# Substitutions in a minibinder against a DUF3108 domain-containing protein

An arginine on a strand, next to a patch of aromatic and aliphatic side chains, distinguished the site on this DUF3108 domain-containing protein from Flavobacteriaceae. A 63-residue, three-helix minibinder was modelled across both features. All structures were predicted, and the effect of each substitution was judged from the computed interface rather than measured.

Target sequence: MNKILSLLILLLLSQQTYAQTCEEISPYKEGMTLEYTNYNKKGKERSVESHAIQSVANEDGNLTIHIKSIEDKDAKEYILKCINGDFYVDMSNYTALQNKDNTNAFKVKATGDFLEFPDNMEVGTVLKDGNIDLAIGDETSAASIATMRVLNRKILAIDALTTKAGTFDGYKVSFDYVFSMGIIKFRGSGIEWYVKGIGIVKSENYNKKGKLRSSRVLTKITNN

Starting binder sequence: LDDKAAAKVLFIVLKYIFGDPKEQLKELEEIEKKLEGVDEEQLEIVRLQIKYFKEYIEEEEAK

This is the structural model for those sequences.
């Protein structure tokens, strides 16, 4: 009796210890670098993005991860957040504005949603839409130049994913997108492999006819 | 607001989103044809994108 009851109590306590915290699932620390390789539709390497972890802020176990990425001459900054095991990608950092010349006075102001990846997802889970509005200007006048909508986000599978950077357990996520510039719209779809605590490890971009346009893959992780 | 600065930001975003400059240029050229006589402001923006993608492709092929 007492030995069986003690075993049951231990099982109940171990169930409580399976709750993951942001600190347990995220490997990110300052000085870490992730390298993403971009491929064209034929699998030819087109470019490499270097993503450097600038900071990891911890507030009561919630993480805010500031990242700077460089591709060719283009620099971008973006934020990842982890809140109670839920992961958020700041869509406002999908802009590619960077300093090129002495004419770097312009800023892109992005407003909109973070892309959410809940802690508990299963095949068939529908995820929230993402919407971002891009504006350019100064403090006294800003003009909307584009919008980006990410729609119909759904978990298709949970797959092992192997890249040059390692092996991951990934959530395969399908989505549609609409990028709008005034009356002009660019439509397509994508597949992303989300890995808890890291974010997107692989993505595929498809045109409106369902043909592969490009892919991006995490190909290297460096701890500095 | 400088239209050139806005067009340059749009170019950077389009290049990032699509990741295939030659296919993107082809799509922009199709849009250009559809906009002739329809919307001159949007047509100017598209023509700047075409110019920037052509310059980018030429620079990449020169490496």
């Amino acid at each position: 009796m007492n030995k069986i009851l003690s075993l049951l109590i231990l099982l109940l306590l171990s169930q409580q210890t399976y709750a993951q915290t942001c600190e347990e699932i995220s490997p990110y620390k300052e000085g870490m670098t992730l390298e993403y390789t971009n491929y064209n539709k034929k699998g030819k390497e087109r470019s490499v993005e270097s993503h450097a972890i600038q900071s990891v802020a911890n507030e009561d176990g919630n993480l805010t991860i500031h990242i700077k990425s460089i591709e060719d001459k283009d620099a971008k900054e973006y934020i990842l957040k982890c809140i109670n095991g839920d992961f958020y990608v700041d869509m406002s950092n999908y802009t590619a504005l960077q300093n090129k010349d002495n004419t770097n006075a312009f800023k892109v102001k992005a407003t909109g949603d973070f892309l959410e990846f809940p802690d508990n997802m299963e095949v068939g889970t529908v995820l929230k839409d993402g919407n971002i509005d891009l504006a350019i200007g100064d403090e006294t006048s800003a003009a909307s130049i584009a919008t980006m909508r990410v729609l119909n986000r759904k978990i298709l599978a949970i797959d092992a994913l192997t890249t040059k950077a390692g092996t991951f357990d990934g959530y395969k996520v399908s989505f549609d997108y609409v990028f709008s510039m005034g009356i002009i719209k660019f439509r397509g779809s994508g597949i992303e492999w989300y890995v808890k605590g890291i974010g997107i490890v692989k993505s595929e971009n498809y045109n409106k006819k369902g043909k592969l346009r490009s892919s991006r893959v995490l190909t290297k992780i460096t701890n500095n | 607001l400088d239209d050139k600065a806005a067009a340059k930001v749009l170019f950077i975003v389009l290049k990032y989103i699509f990741g295939d400059p030659k296919e993107q240029l082809k799509e922009l050229e199709e849009i250009e044809k559809k906009l002739e006589g329809v919307d001159e402001e949007q047509l100017e923006i598209v023509r700047l994108q075409i110019k920037y993608f052509k310059e980018y492709i030429e620079e990449e092929e020169a490496k």

Each mutant was made from the best design at that point, termed the parent sequence.

## E23F+Y56T

Binder Glu23, in helix 2, hydrogen-bonded to target Asn207, while binder Tyr56, in helix 3, had no steady target contact. E23F+Y56T yielded a binder predicted to grip the target far less firmly than the parent sequence. It could not be placed reliably, so loss of the polar contact was only one possible cause.

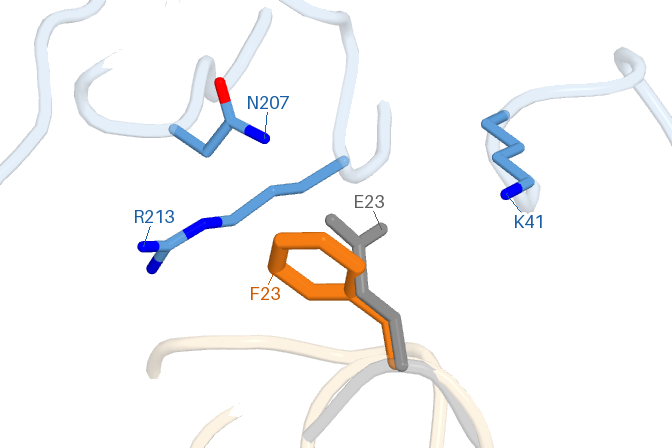
E23F is shown with the old side chain in gray, the new one in orange and target Lys41, Asn207 and Arg213 in blue. Each close-up shows one of several predicted models, with close polar atoms joined by dashes; the text goes by what most predictions agree on, which may be fewer bonds.

## D20K

Binder Asp20, in the loop after helix 1, lay against target Arg213. The D20K variant was predicted to bind far less tightly than the parent sequence. No dependable binding geometry emerged, but placing a positive charge beside the arginine plausibly caused repulsion.

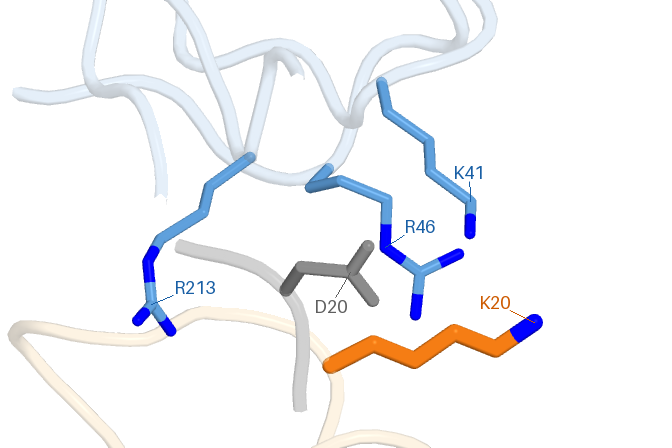
D20K is shown with target Lys41, Arg46 and Arg213.

## I12L+P21Q

Binder Ile12, in helix 1, touched target Asp74; binder Pro21, in helix 2, made no consistent contact. The modelled complex bearing I12L+P21Q was likely looser than with the parent sequence. Leu12 met target Leu97, and binder Phe18 lost its backbone hydrogen bond to target Ser214. Removing the proline may have relaxed the neighbouring turn, although neither substitution was tested alone.

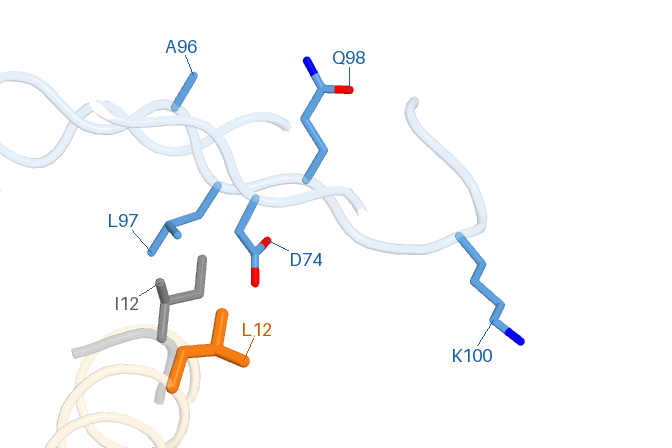
I12L is shown with target Asp74, Ala96 and Leu97.

## I12Y+K15L

In binder helix 1, Ile12 rested on target Asp74, which binder Lys15 only grazed. I12Y+K15L yielded a firmer predicted grip, and the mutant became the parent sequence. Tyr12 brushed target Ala96 and Leu15 had no steady partner, but binder Tyr16 gained a hydrogen bond to target Glu49 and contact with target Thr95. The pair's benefit may therefore have been indirect.

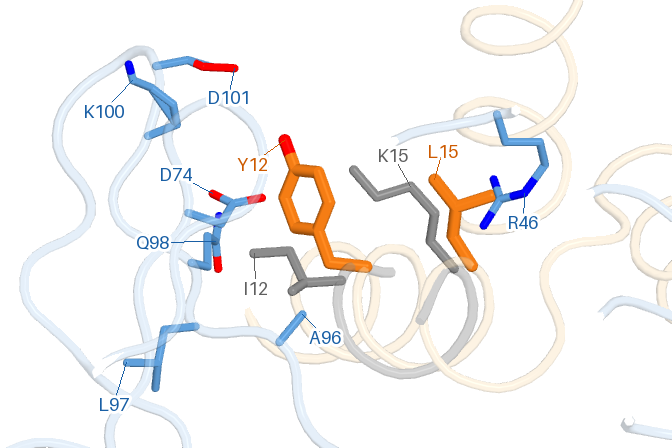
I12Y+K15L is shown with target Arg46, Asp74, Ala96 and Leu97.

## L14Q

Binder Leu14, in helix 1, sat against target Phe179, Met181 and Phe186. The L14Q variant was predicted to bind more tightly than the parent sequence and replaced it. Gln14 retained only the Phe179 contact, so the contacts did not explain the gain.

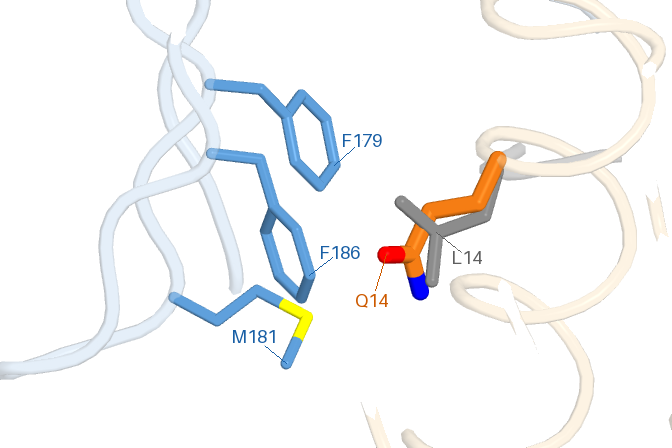
L14Q is shown with target Phe179, Met181 and Phe186.

## E27I+Q49M

Binder Glu27, in helix 2, touched target Phe186 and formed a salt bridge with target Arg213; binder Gln49, in helix 3, met target Met181. The modelled complex bearing E27I+Q49M was likely far looser than with the parent sequence. Both new residues kept the packing, but the salt bridge disappeared, as did the hydrogen bond from binder Tyr16 to target Glu49. These polar losses may have contributed.

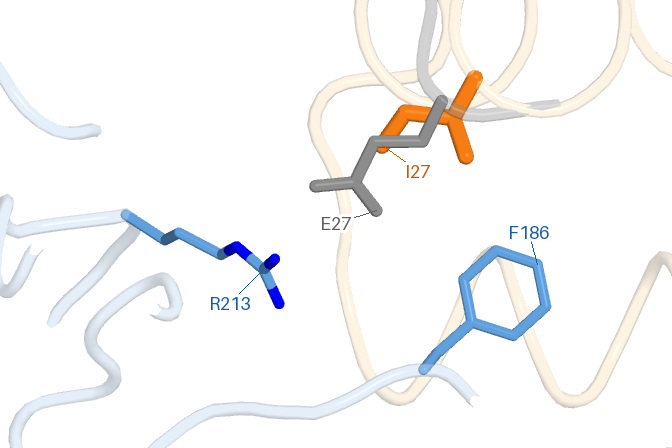
E27I is shown with target Phe186 and Arg213.

## L15P+Y16K

Binder Leu15 grazed target Arg46, while binder Tyr16 hydrogen-bonded to target Glu49, Lys76 and Arg216 and lay against target Tyr94 and Ala96. L15P+Y16K yielded a binder expected to grip far less firmly than the parent sequence. Its position on the target was uncertain. Proline, lacking a backbone amide hydrogen, may have disrupted helix 1, and lysine may have been repelled by the basic residues nearby.

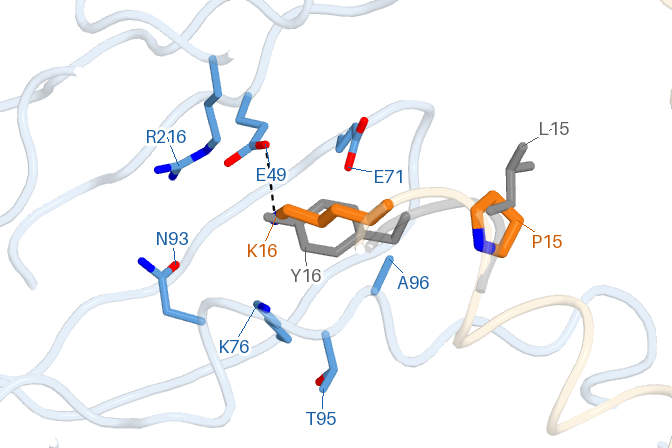
L15P+Y16K is shown with target Glu49, Lys76, Ala96 and Arg216.

## D3K+I31A

Binder Asp3, in helix 1, had no steady target contact, and binder Ile31, in helix 2, lay on target Ile184 and Phe186. The D3K+I31A variant was predicted to bind more tightly and became the parent sequence. Lys3 also lacked a partner, and Ala31 kept its predecessor's. Target Arg213 gained a salt bridge with binder Asp20, packing with binder Glu23 and a hydrogen bond with binder Gln24. A smaller residue may have let helix 2 settle closer, although the charge reversal could also have helped.

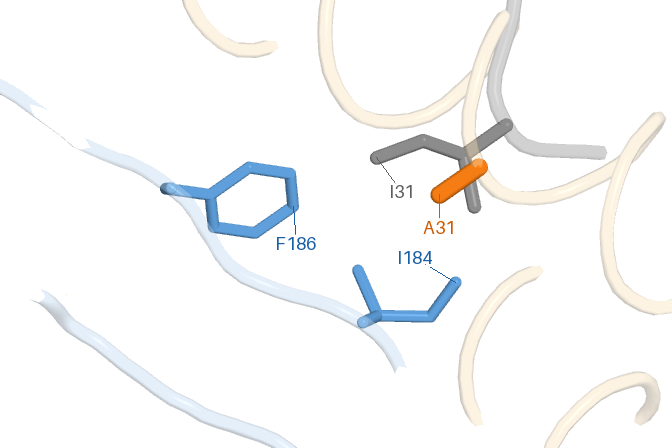
I31A is shown with target Ile184 and Phe186.

## L10W+E23Y

Binder Leu10, in helix 1, contacted target Ile145, Phe179 and Met181; binder Glu23 hydrogen-bonded to target Asn207 and paired with the charge of target Arg213. The modelled complex bearing L10W+E23Y was likely far looser than with the parent sequence. Trp10 hydrogen-bonded to the target Ile145 backbone but left Phe179, and Tyr23 kept only packing contacts. As with E23F, losing the carboxylate was a plausible cause, though the bulky tryptophan may also have displaced helix 1.

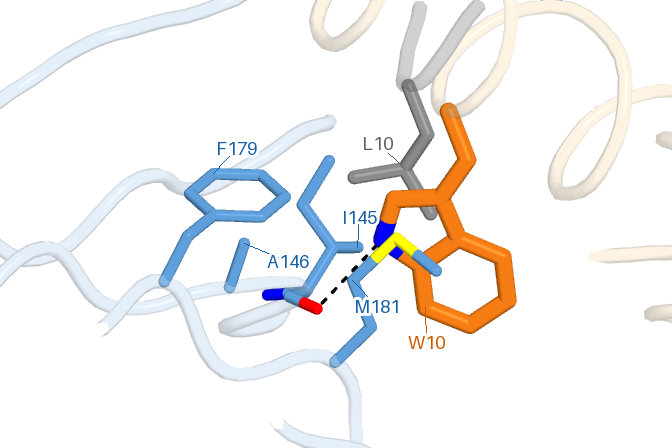
L10W is shown with target Ile145, Ala146, Phe179 and Met181.

## Y16H

Binder Tyr16 hydrogen-bonded to target Glu49, Lys76 and Arg216. Y16H yielded a binder predicted to grip about as firmly as the parent sequence, which was retained. His16 hydrogen-bonded to target Glu71 and touched target Thr95 and Ala96, suggesting that another polar ring could compensate through different partners.

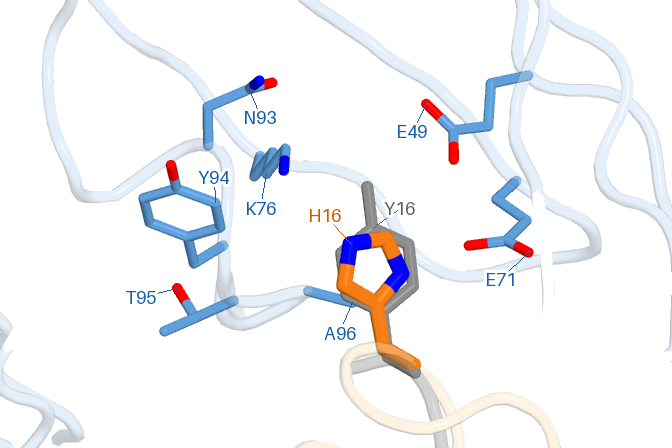
Y16H is shown with target Glu49, Glu71, Lys76, Thr95 and Ala96.

## V46A

Binder Val46, in helix 3, only brushed target Met181. The V46A variant was predicted to bind about as tightly as the parent sequence and was not kept. Ala46 made no steady contact, and gains and losses elsewhere apparently balanced.

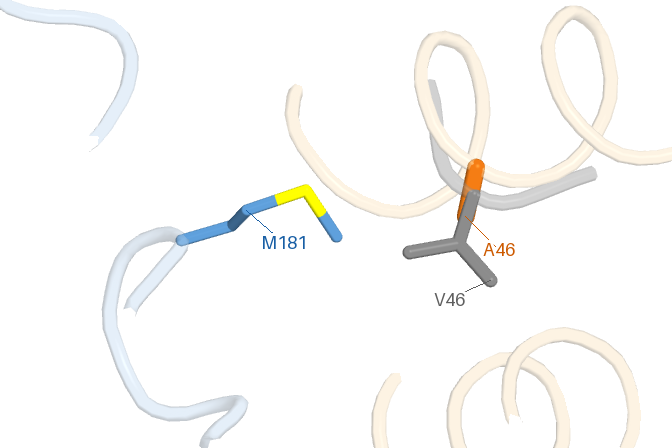
V46A is shown with target Met181.

## A31G

Binder Ala31 rested on target Ile184 and Phe186. The modelled complex bearing A31G was likely no different in strength, and the parent sequence stood. Gly31 scarcely reached Ile184, but binder Phe18 and Gln24 now met target Phe186, perhaps offsetting the missing methyl group.

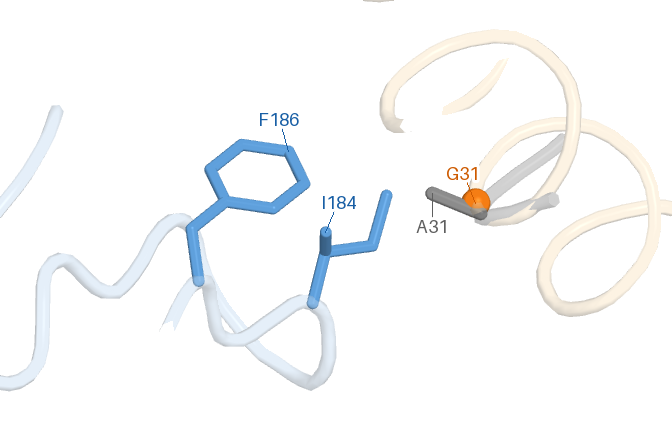
A31G is shown with target Ile184 and Phe186.

## E30W

Binder Glu30, in helix 2, lightly touched target Lys208. E30W yielded about the same predicted grip as the parent sequence and was not carried forward. Trp30 reached target Ile184 and Phe186, suggesting that extra coverage of this patch added little.

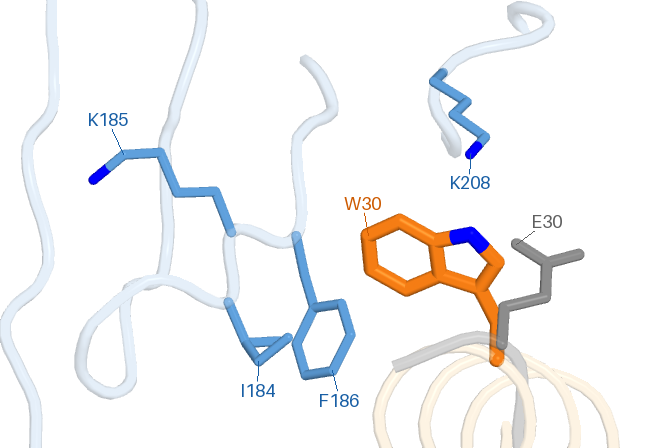
E30W is shown with target Ile184, Phe186 and Lys208.

## D20W+Q42M

Binder Asp20 formed salt bridges with target Lys41 and Arg213, and binder Gln42, in helix 3, skimmed target Met181 through Ile184. The D20W+Q42M variant was predicted to bind less tightly than the parent sequence. Trp20 lay against target Lys41 and Met42 against target Met181, while binder Phe18 lost its backbone hydrogen bond. Together with D20K, this suggested that the loop benefited from a negative charge.

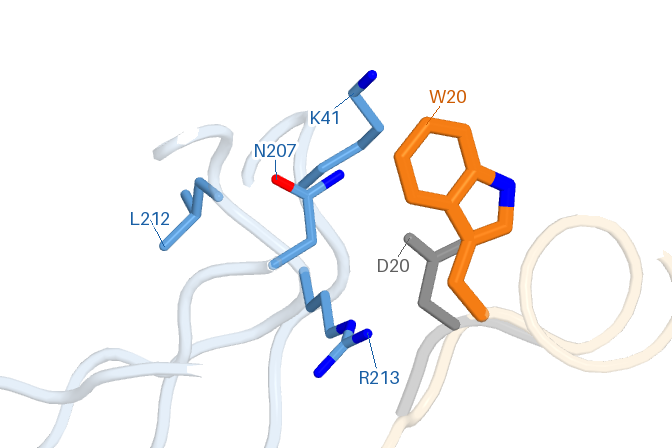
D20W is shown with target Lys41, Asn207, Leu212 and Arg213.

## Q24D+Q49F

Binder Gln24, in helix 2, hydrogen-bonded to target Arg213, and binder Gln49 touched target Met181. The modelled complex bearing Q24D+Q49F was likely far looser than with the parent sequence. Phe49 stayed on Met181, and Asp24 formed a salt bridge with Arg213, but binder Asp20 lost its own. The aspartates may have competed for the arginine; alternatively, a hydrophobic residue at binder position 49 may have been costly, as was possible with Q49M.

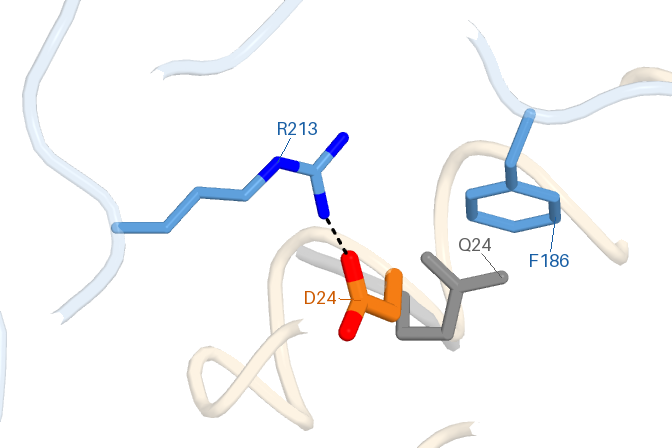
Q24D is shown with target Phe186 and Arg213.

## I17L+Q42E

Binder Ile17, in helix 1, lay against target Tyr94 and Phe179 and made a backbone hydrogen bond to target Asn205; binder Gln42 skimmed target Met181 through Ile184. I17L+Q42E yielded a binder expected to grip about as firmly as the parent sequence, which was retained. Leu17 preserved the isoleucine's contacts and added target Met148, while Glu42 remained peripheral. Either aliphatic side chain apparently fitted at position 17.

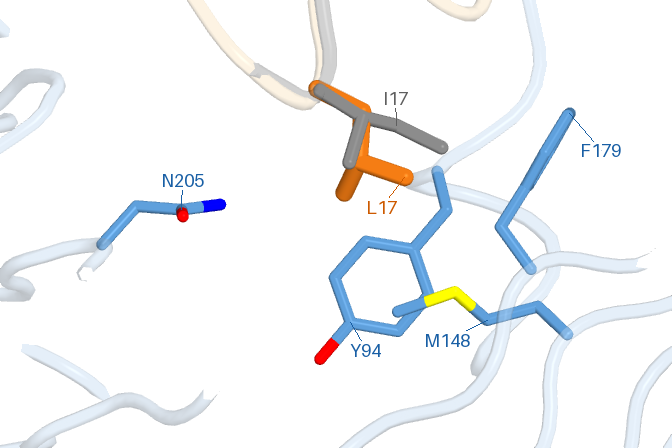
I17L is shown with target Tyr94, Met148, Phe179 and Asn205.

## The combined substitutions and the preferences of the site

The best design carried D3K+I12Y+L14Q+K15L+I31A. It had a confidently modelled interface and was predicted to bind far more tightly than the starting binder.

Final binder sequence: LDKKAAAKVLFYVQLYIFGDPKEQLKELEEAEKKLEGVDEEQLEIVRLQIKYFKEYIEEEEAK

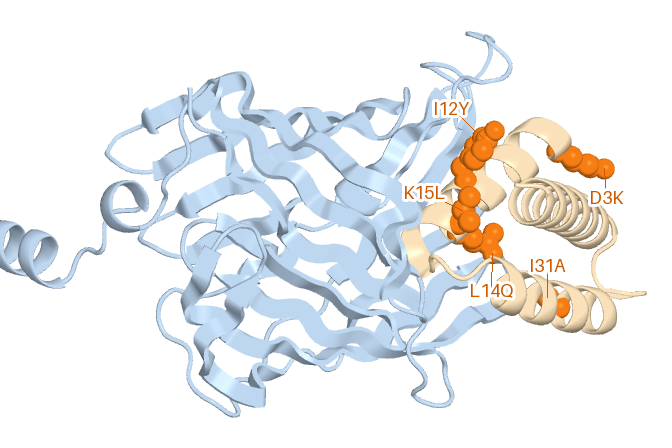
The whole final complex is shown with the target in pale blue, the binder in pale orange and the substituted side chains as orange spheres.

The predictions favored a hydrophobic face on binder helix 1, with Val9, Leu10, Val13, Ile17 or Leu17, and Phe18 covering the target surface around Ile145 and Phe179. Binder positions 17 and 18 added backbone hydrogen bonds to target Asn205 and Ser214. A polar ring, tyrosine or histidine, suited binder position 16, and glutamine was preferred to leucine at 14. Binder Leu28, Leu35 and a small residue at 31 covered the region of target Ile184 and Phe186, where added bulk at binder position 30 brought no predicted gain.

Around target Arg213, the predictions favored acidic residues at binder positions 20, 23 and 27, with a neutral glutamine at 24. The clearest change to avoid was a positive charge at 20. Binders with aromatics at 20 or 23, tryptophan at 10, proline at 15, lysine at 16, aspartate at 24, isoleucine at 27 or hydrophobic residues at 49 were also disfavored, although each of these was seen only alongside another substitution.